# Mutating a nanobody against a sunflower helical protein

The target is a tetratricopeptide-like helical domain superfamily protein from Helianthus annuus, possibly a single domain of it.

Target sequence: MVAPIRHVRRCLSYLMINKAEEALRDAMQAQIINPEWSLAFYLQTAALLSLGILDKDAHEMLEDAIFLDSQRKIHWYA

Starting nanobody, numbered sequentially along the chain: QVQLVESGGGLVQAGGSLRLSCAASGFTSSISQLYWYRQAPGKEREWVAAIIHIVDLAEYADSVKGRFTISRDNAKNTVYLQMNSLKPEDTAVYYCYVPRRGHYWGQGTQVTVSA

The two are predicted to dock like this:
Amino acid sequence: MVAPIRHVRRCLSYLMINKAEEALRDAMQAQIINPEWSLAFYLQTAALLSLGILDKDAHEMLEDAIFLDSQRKIHWYA
Amino acid sequence: QVQLVESGGGLVQAGGSLRLSCAASGFTSSISQLYWYRQAPGKEREWVAAIIHIVDLAEYADSVKGRFTISRDNAKNTVYLQMNSLKPEDTAVYYCYVPRRGHYWGQGTQVTVSA
Repeated sequence: MVAPIRHVRRCLSYLMINKAEEALRDAMQAQIINPEWSLAFYLQTAALLSLGILDKDAHEMLEDAIFLDSQRKIHWYA
Repeated sequence: QVQLVESGGGLVQAGGSLRLSCAASGFTSSISQLYWYRQAPGKEREWVAAIIHIVDLAEYADSVKGRFTISRDNAKNTVYLQMNSLKPEDTAVYYCYVPRRGHYWGQGTQVTVSA
């Protein structure tokens, strides 16, 4: 739980095998560790879309991720 | 405009129970996810519980599993944290947090658990 990148990797793996609920749990854990991390919001968005249940909520979550990007400089693993 | 208001904190003896509420107002749409965090004096804020209401997903920190239950009242846009079997280690200020639209934090409610 201290290493959010592990959750990101597992979330992506779960999405690749259509385990979207498991992916969502890992994306939530990444956000819990770093609440202002836009990547965690993008991953939650992807998982919600894969579930097909939350189109409205997924759209709003994507907007939140874009808002976070606009509020701070993005570090693409530099 | 947008507000999160925690309530239900107080002083309770070990083994007792409290129910915290987080009332959300001013949001343009229903809140689909909400997090509880807590912070004890001199310690870093730590996550306690989370709910994503629309998929009925609730997650808990290991330290509170089996004792705390997070729930939502769909009609009132209010999220609850039922805290049972309280321990002195649960003493903290409890905050609700909504990650939507710029990260909204409540002002916190104090929970004190005495021996």

None of these binders was made or assayed, and all structures and binding effects are computed predictions.

1. I52L changes a CDR2 isoleucine that rests against the target's Leu24 and Met28. Predicted affinity is essentially unchanged, so the starting nanobody remains the working design. Leucine reaches the same residues, suggesting that this hydrophobic patch accepts either branching pattern.

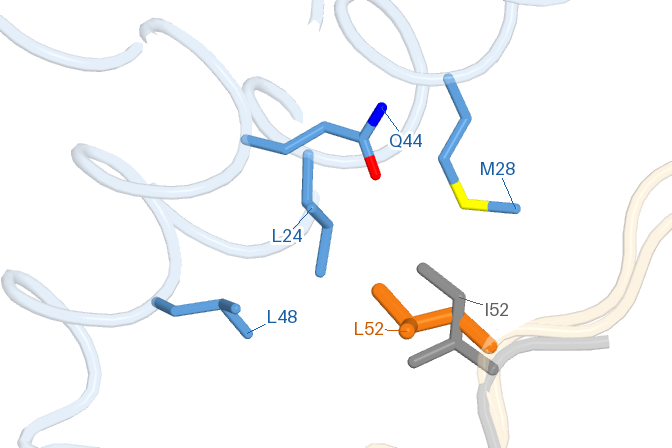
I52L near target Leu24 and Met28, with the old side chain in gray, the new one in orange and target residues in blue. The close-ups each come from a single predicted structure, whose polar contacts are dashed; the discussion ignores those that don't recur across predictions.

2. S29R replaces a CDR1 serine that hydrogen-bonds to target Glu60. The variant scores level with the working design and is set aside. Arginine forms a salt bridge with the same glutamate, apparently trading one polar interaction for another of similar worth.

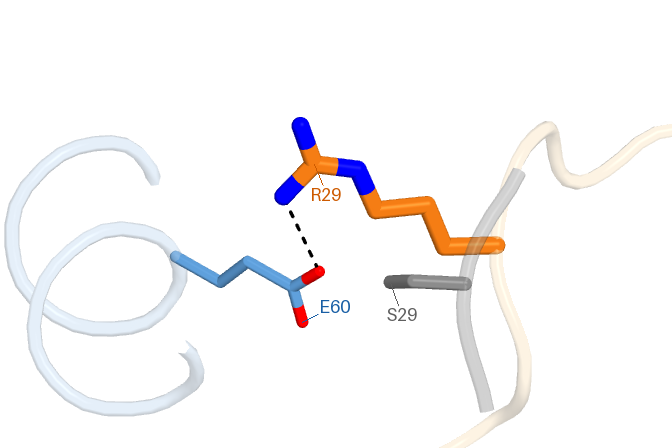
S29R beside target Glu60.

3. I54L/H103S alters CDR2 Ile54, which grazes target Ile53 and Asp57, and CDR3 His103, which lies against target Glu36, Phe41 and Leu68. The calculation shows no real preference, and neither mutation is kept. Leu54 settles against Asp57, while the smaller Ser103 retains only Glu36, so gains and losses may cancel.

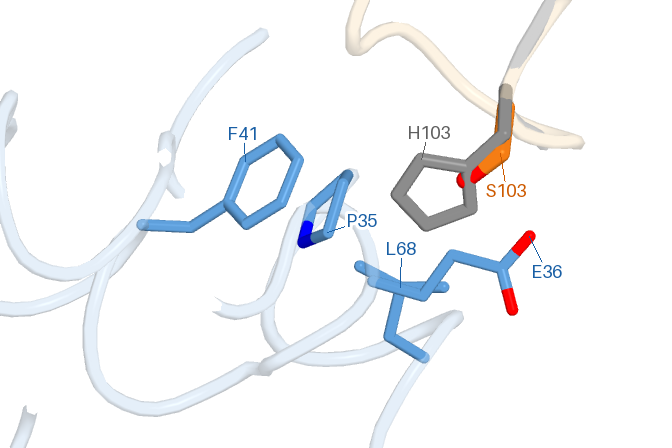
H103S with target Glu36, Phe41 and Leu68.

4. I54R/V55L changes Ile54 together with its neighbor Val55, which only brushes target Leu24, Leu51 and Ile53. Predicted affinity stays about the same, and the pair is dropped. Arg54 meets target Ile53 and forms a salt bridge with target Asp55, and Leu55 packs against both leucines. Contacts lost elsewhere, including the binder's Leu57 with target Leu24, may offset these additions.

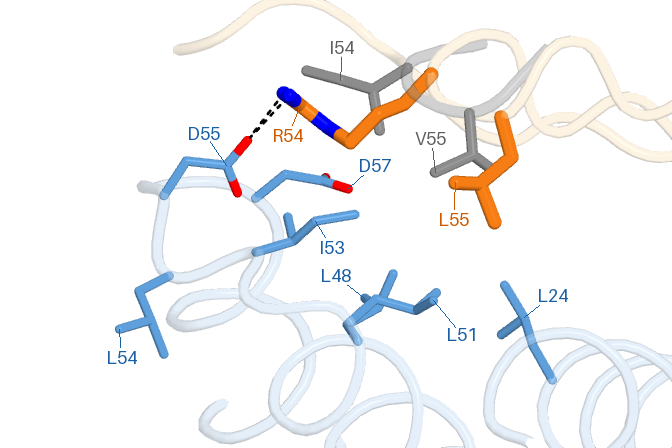
I54R/V55L among target Leu24, Leu51, Ile53 and Asp55.

5. S29Q puts a longer neutral side chain in place of the serine bonded to target Glu60. This variant scores alongside the working design and is not adopted. Glutamine preserves the hydrogen bond and also touches target Lys56, a contact that seems to add little.

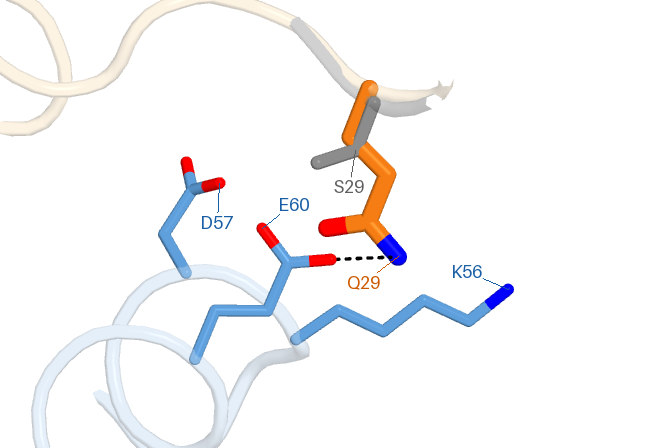
S29Q with target Lys56 and Glu60.

6. S32Y replaces a small CDR1 residue that contacts only target Asp57. Predicted affinity increases greatly, and the variant becomes the working design. The tyrosine lies along target Asp57, Glu60, Met61 and Asp64 and hydrogen-bonds to Asp64. Nearby, the binder's Ser30 gains hydrogen bonds to Asp57 and Glu60, although Ser29 loses its own. The ring probably covers helix surface that serine could not reach, with a hydroxyl suited to the acidic surroundings.

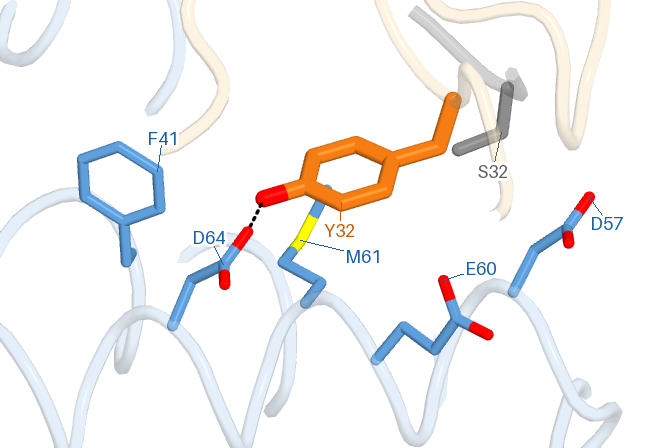
S32Y with target Asp57, Glu60, Met61 and Asp64.

7. Y32P/R100Y replaces that tyrosine and CDR3 Arg100, which now forms salt bridges with target Glu60 and Asp64. The pair is predicted to destabilize the complex and is discarded. Pro32 scarcely reaches target Met61, Tyr100 touches Glu60 without a charge to pair with it, and the binder's Ser30 loses its hydrogen bonds. The grip on the acidic helix probably suffers, though the mutations' shares cannot be separated.

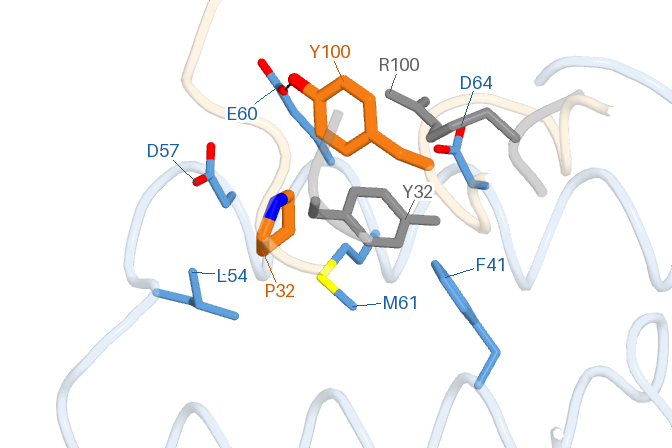
Y32P/R100Y facing target Asp57, Glu60, Met61 and Asp64.

8. S30F changes the CDR1 serine that hydrogen-bonds to target Asp57 and, through its backbone, to Glu60. Predicted affinity decreases, so serine stays. Phenylalanine still touches Asp57, but both bonds disappear. A bulky nonpolar ring is probably a poor partner for these carboxylates.

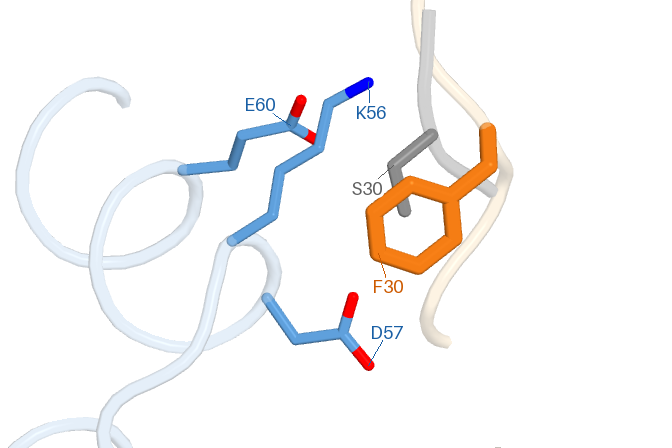
S30F near target Asp57 and Glu60.

9. R101F replaces a CDR3 arginine that forms a salt bridge with target Asp64 and leans on target Phe67. The calculation disfavors the variant, and the working design stands. Phenylalanine finds no stable contact in this version of the loop, so the salt bridge appears to be lost with nothing in return.

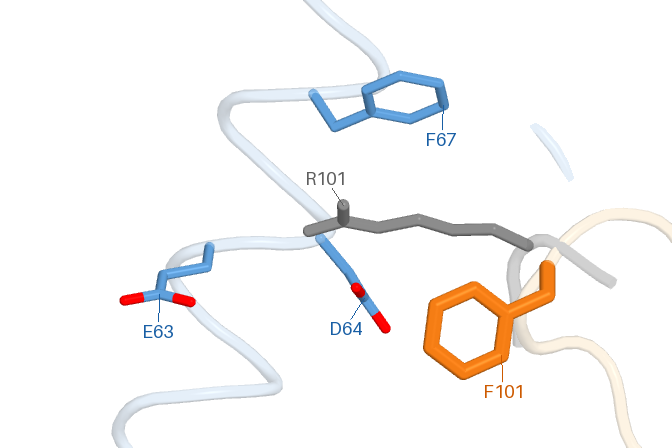
R101F with target Glu63, Asp64 and Phe67.

10. P99F/R101F combines the same mutation with a change at CDR3 Pro99, which only skims target Gln31. Predicted affinity is higher, and both mutations enter the working design. Phe99 packs against target Phe41, Asp64, Phe67 and Leu68, a largely hydrophobic site well suited to a ring. Phe101 now contacts target Glu63 and Phe67, and its backbone hydrogen-bonds to Asp64. The binder's Arg100 also adds a salt bridge to Glu63. Since R101F alone is disfavored, P99F makes the difference, probably by filling the site and repositioning the loop.

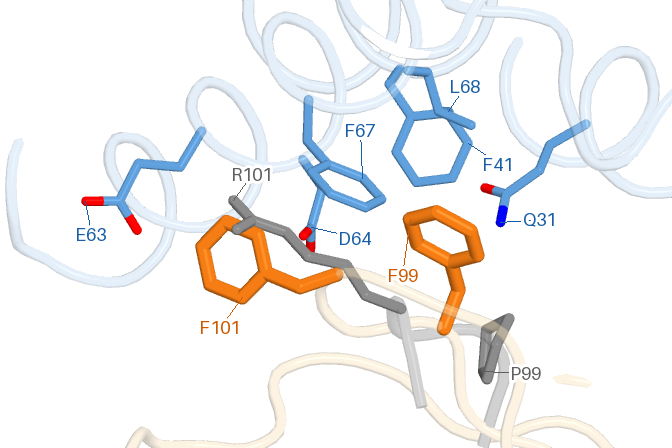
P99F/R101F with target Phe41, Glu63, Asp64, Phe67 and Leu68.

11. H53K/I54A changes CDR2 His53, which has no lasting target contact, and Ile54, now resting on target Ile53 and Asp57. This variant scores above the working design and replaces it. Lys53 forms a salt bridge with Asp57, while Ala54 touches that aspartate and hydrogen-bonds to it through the backbone. A positive charge beside a small residue plausibly lets the loop approach the carboxylate, but neither mutation is tried alone.

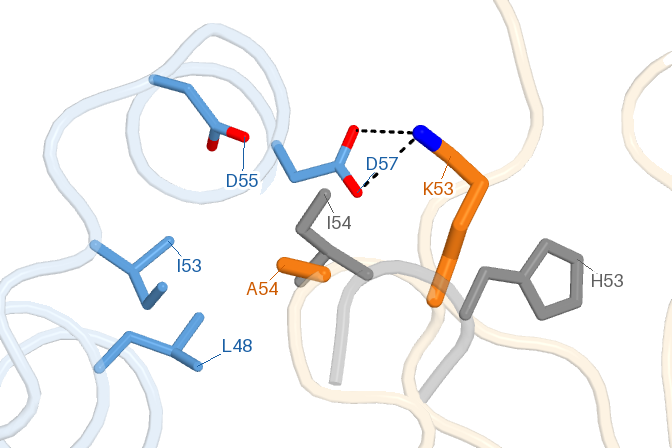
H53K/I54A near target Ile53 and Asp57.

12. Y35F removes the hydroxyl from a CDR1 tyrosine that hydrogen-bonds to target Gln31 and touches target Ile32. The mutation is predicted to stabilize the complex and is carried forward. Phe35 packs against both residues, the binder's Gln33 takes up hydrogen bonding to Gln31, and its Ala50 meets target Met28. The hydroxyl may be dispensable because a neighbor can satisfy Gln31 while the ring fits more closely.

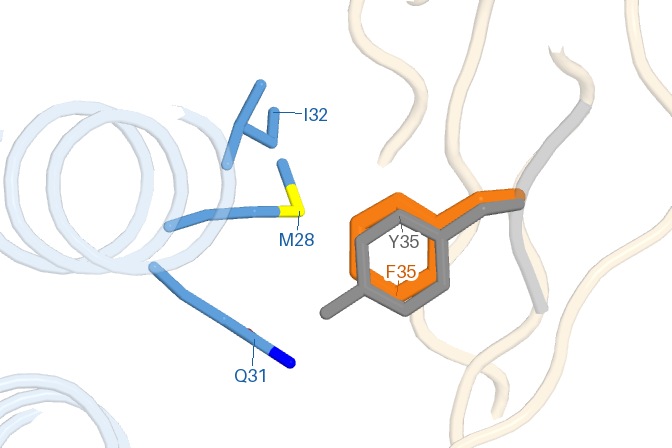
Y35F with target Met28, Gln31 and Ile32.

13. S29N changes Ser29, which at this stage touches target Lys56 and again hydrogen-bonds to Glu60. Predicted affinity barely moves, and serine is retained. Asparagine makes the same contacts, consistent with a position that tolerates various polar side chains.

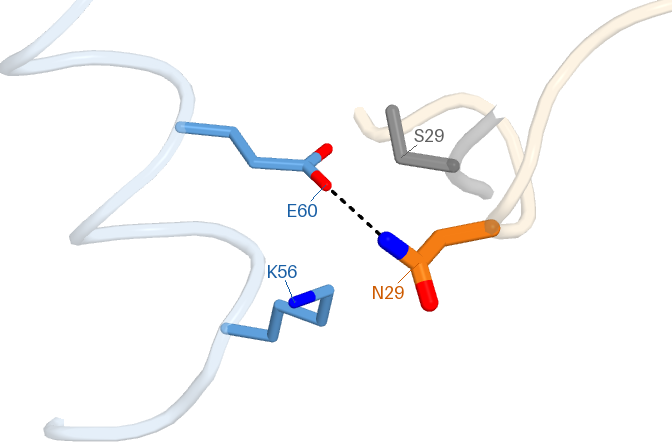
S29N beside target Lys56 and Glu60.

14. H103K replaces the histidine that now lies against target Glu36 and hydrogen-bonds to it. The calculation rates the two designs about equally, so histidine stays. Lysine forms a salt bridge with this loop glutamate, which seems to be worth no more than the bond it replaces.

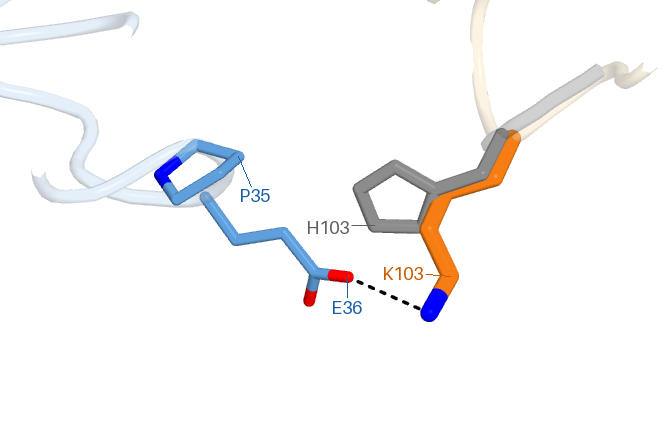
H103K with target Pro35 and Glu36.

15. S30Q/F101L alters Ser30, by now only faintly touching target Glu60, and Phe101, which contacts target Glu63, Asp64 and Phe67. There is no appreciable change in predicted affinity, and the pair is left out. Gln30 remains marginal, while Leu101 keeps the backbone bond to Asp64 and the contact with Phe67. With Phe99 in place, position 101 apparently does not require a ring.

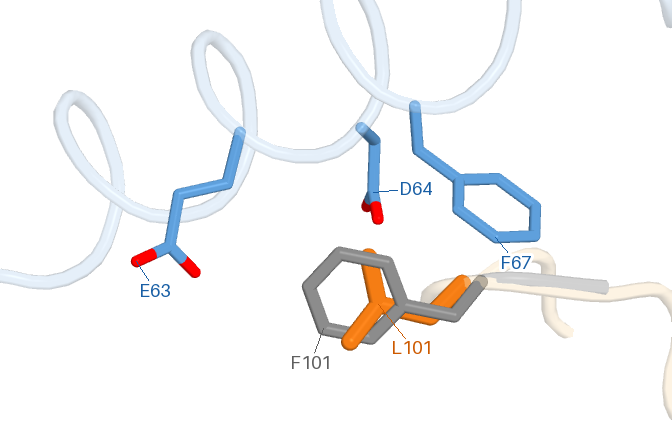
F101L with target Glu63, Asp64 and Phe67.

16. E59D/F101H changes Phe101 along with CDR2 Glu59, which packs against target Arg25 and Met28 and forms a salt bridge with the arginine. The variant scores on a par with the working design, which is kept. The shorter Asp59 holds the salt bridge and hydrogen-bonds to target Gln29 but loses the packing. His101 retains the backbone bond and the Phe67 contact and adds a side-chain bond to target Asp64. The binder's Ala54 and Arg100 lose polar contacts, perhaps balancing these gains.

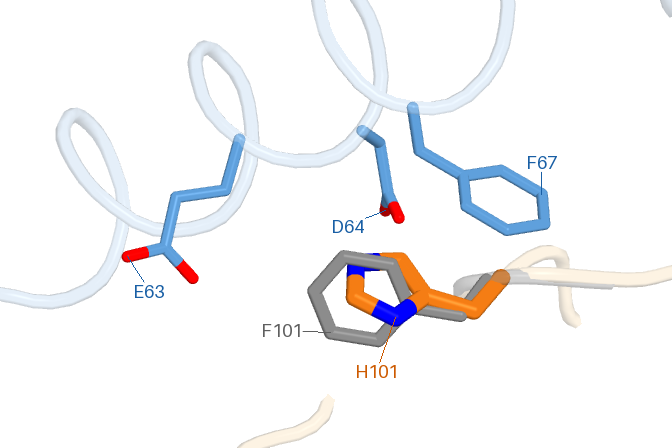
F101H near target Glu63, Asp64 and Phe67.

17. I52V shortens the isoleucine lying on target Leu24 and Met28. Predicted affinity is much the same, and isoleucine remains. Valine keeps only Met28, suggesting that the Leu24 contact contributes little at this position.

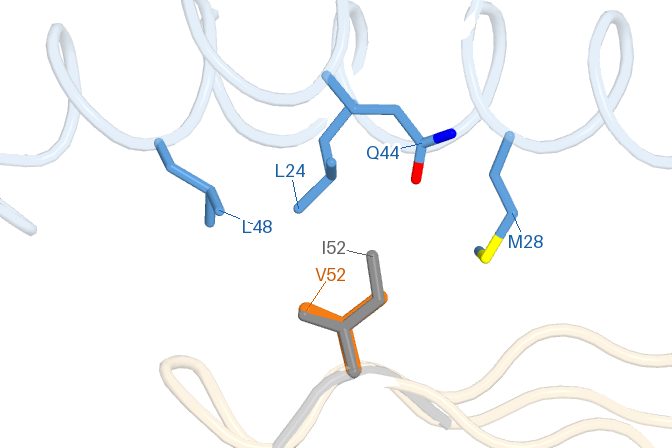
I52V with target Leu24 and Met28.

18. F35Y/F101Y adds a hydroxyl to both Phe35, which sits against target Gln31 and Ile32, and Phe101, beside target Glu63, Asp64 and Phe67. Predicted affinity is lower, and both phenylalanines stay. Tyr101 hydrogen-bonds to Glu63 and keeps its Asp64 and Phe67 contacts. Tyr35 bonds to Gln31 again, while the binder's Gln33 loses that partner and Ala50 leaves target Met28. Undoing the favorable Y35F is the likely cause, although the effect of F101Y is not isolated.

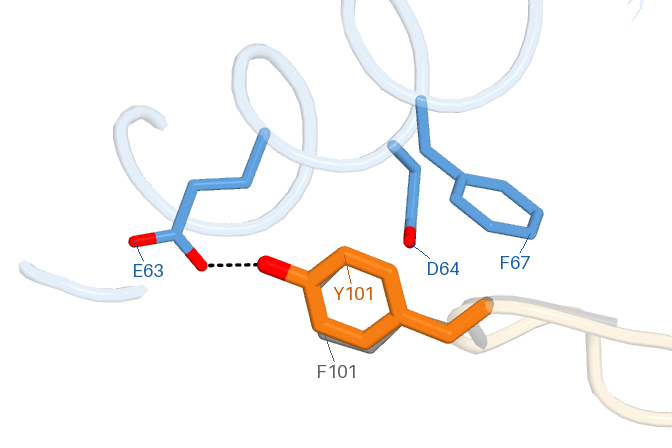
F101Y with target Glu63, Asp64 and Phe67.

The best design overall carries S32Y/Y35F/H53K/I54A/P99F/R101F. Its predicted affinity is far higher than that of the starting nanobody, and its interface is modelled with confidence.

Final sequence: QVQLVESGGGLVQAGGSLRLSCAASGFTSSIYQLFWYRQAPGKEREWVAAIIKAVDLAEYADSVKGRFTISRDNAKNTVYLQMNSLKPEDTAVYYCYVFRFGHYWGQGTQVTVSA

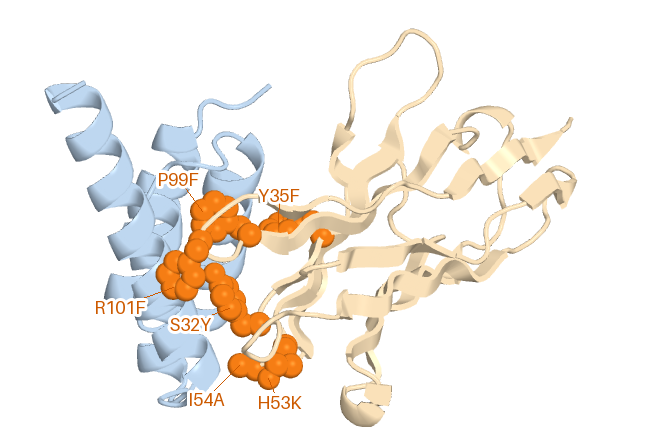
The final complex, with the target in pale blue, the binder in pale orange and side chains that differ from the start as orange spheres.

Against this target, the predictions favor aromatic side chains at a few positions, supported by positive charges. Binder Tyr32, the source of the largest predicted gain, covers the target helix from Asp57 to Asp64. Binder Phe99 fills the site formed by target Phe41, Phe67 and Leu68, and position 35 prefers phenylalanine to tyrosine against target Gln31 and Ile32. The acidic helix is met by the binder's Arg100 and by Lys53 alongside a small Ala54.

Other binder positions are more forgiving. Position 52 accepts isoleucine, leucine or valine over target Met28, position 59 takes either acidic residue opposite target Arg25, and positions 29 and 103 tolerate several polar side chains. Once Phe99 is present, position 101 accommodates phenylalanine, leucine or histidine, each touching target Phe67 and bonding to Asp64 through the backbone.

The calculations argue against losing Tyr32 and Arg100 together, placing phenylalanine at position 30 while its serine bonds to the target, and introducing Phe101 with Pro99 still in place. They also caution against assuming that a new salt bridge or hydrogen bond will raise predicted affinity, especially when it merely replaces an existing one.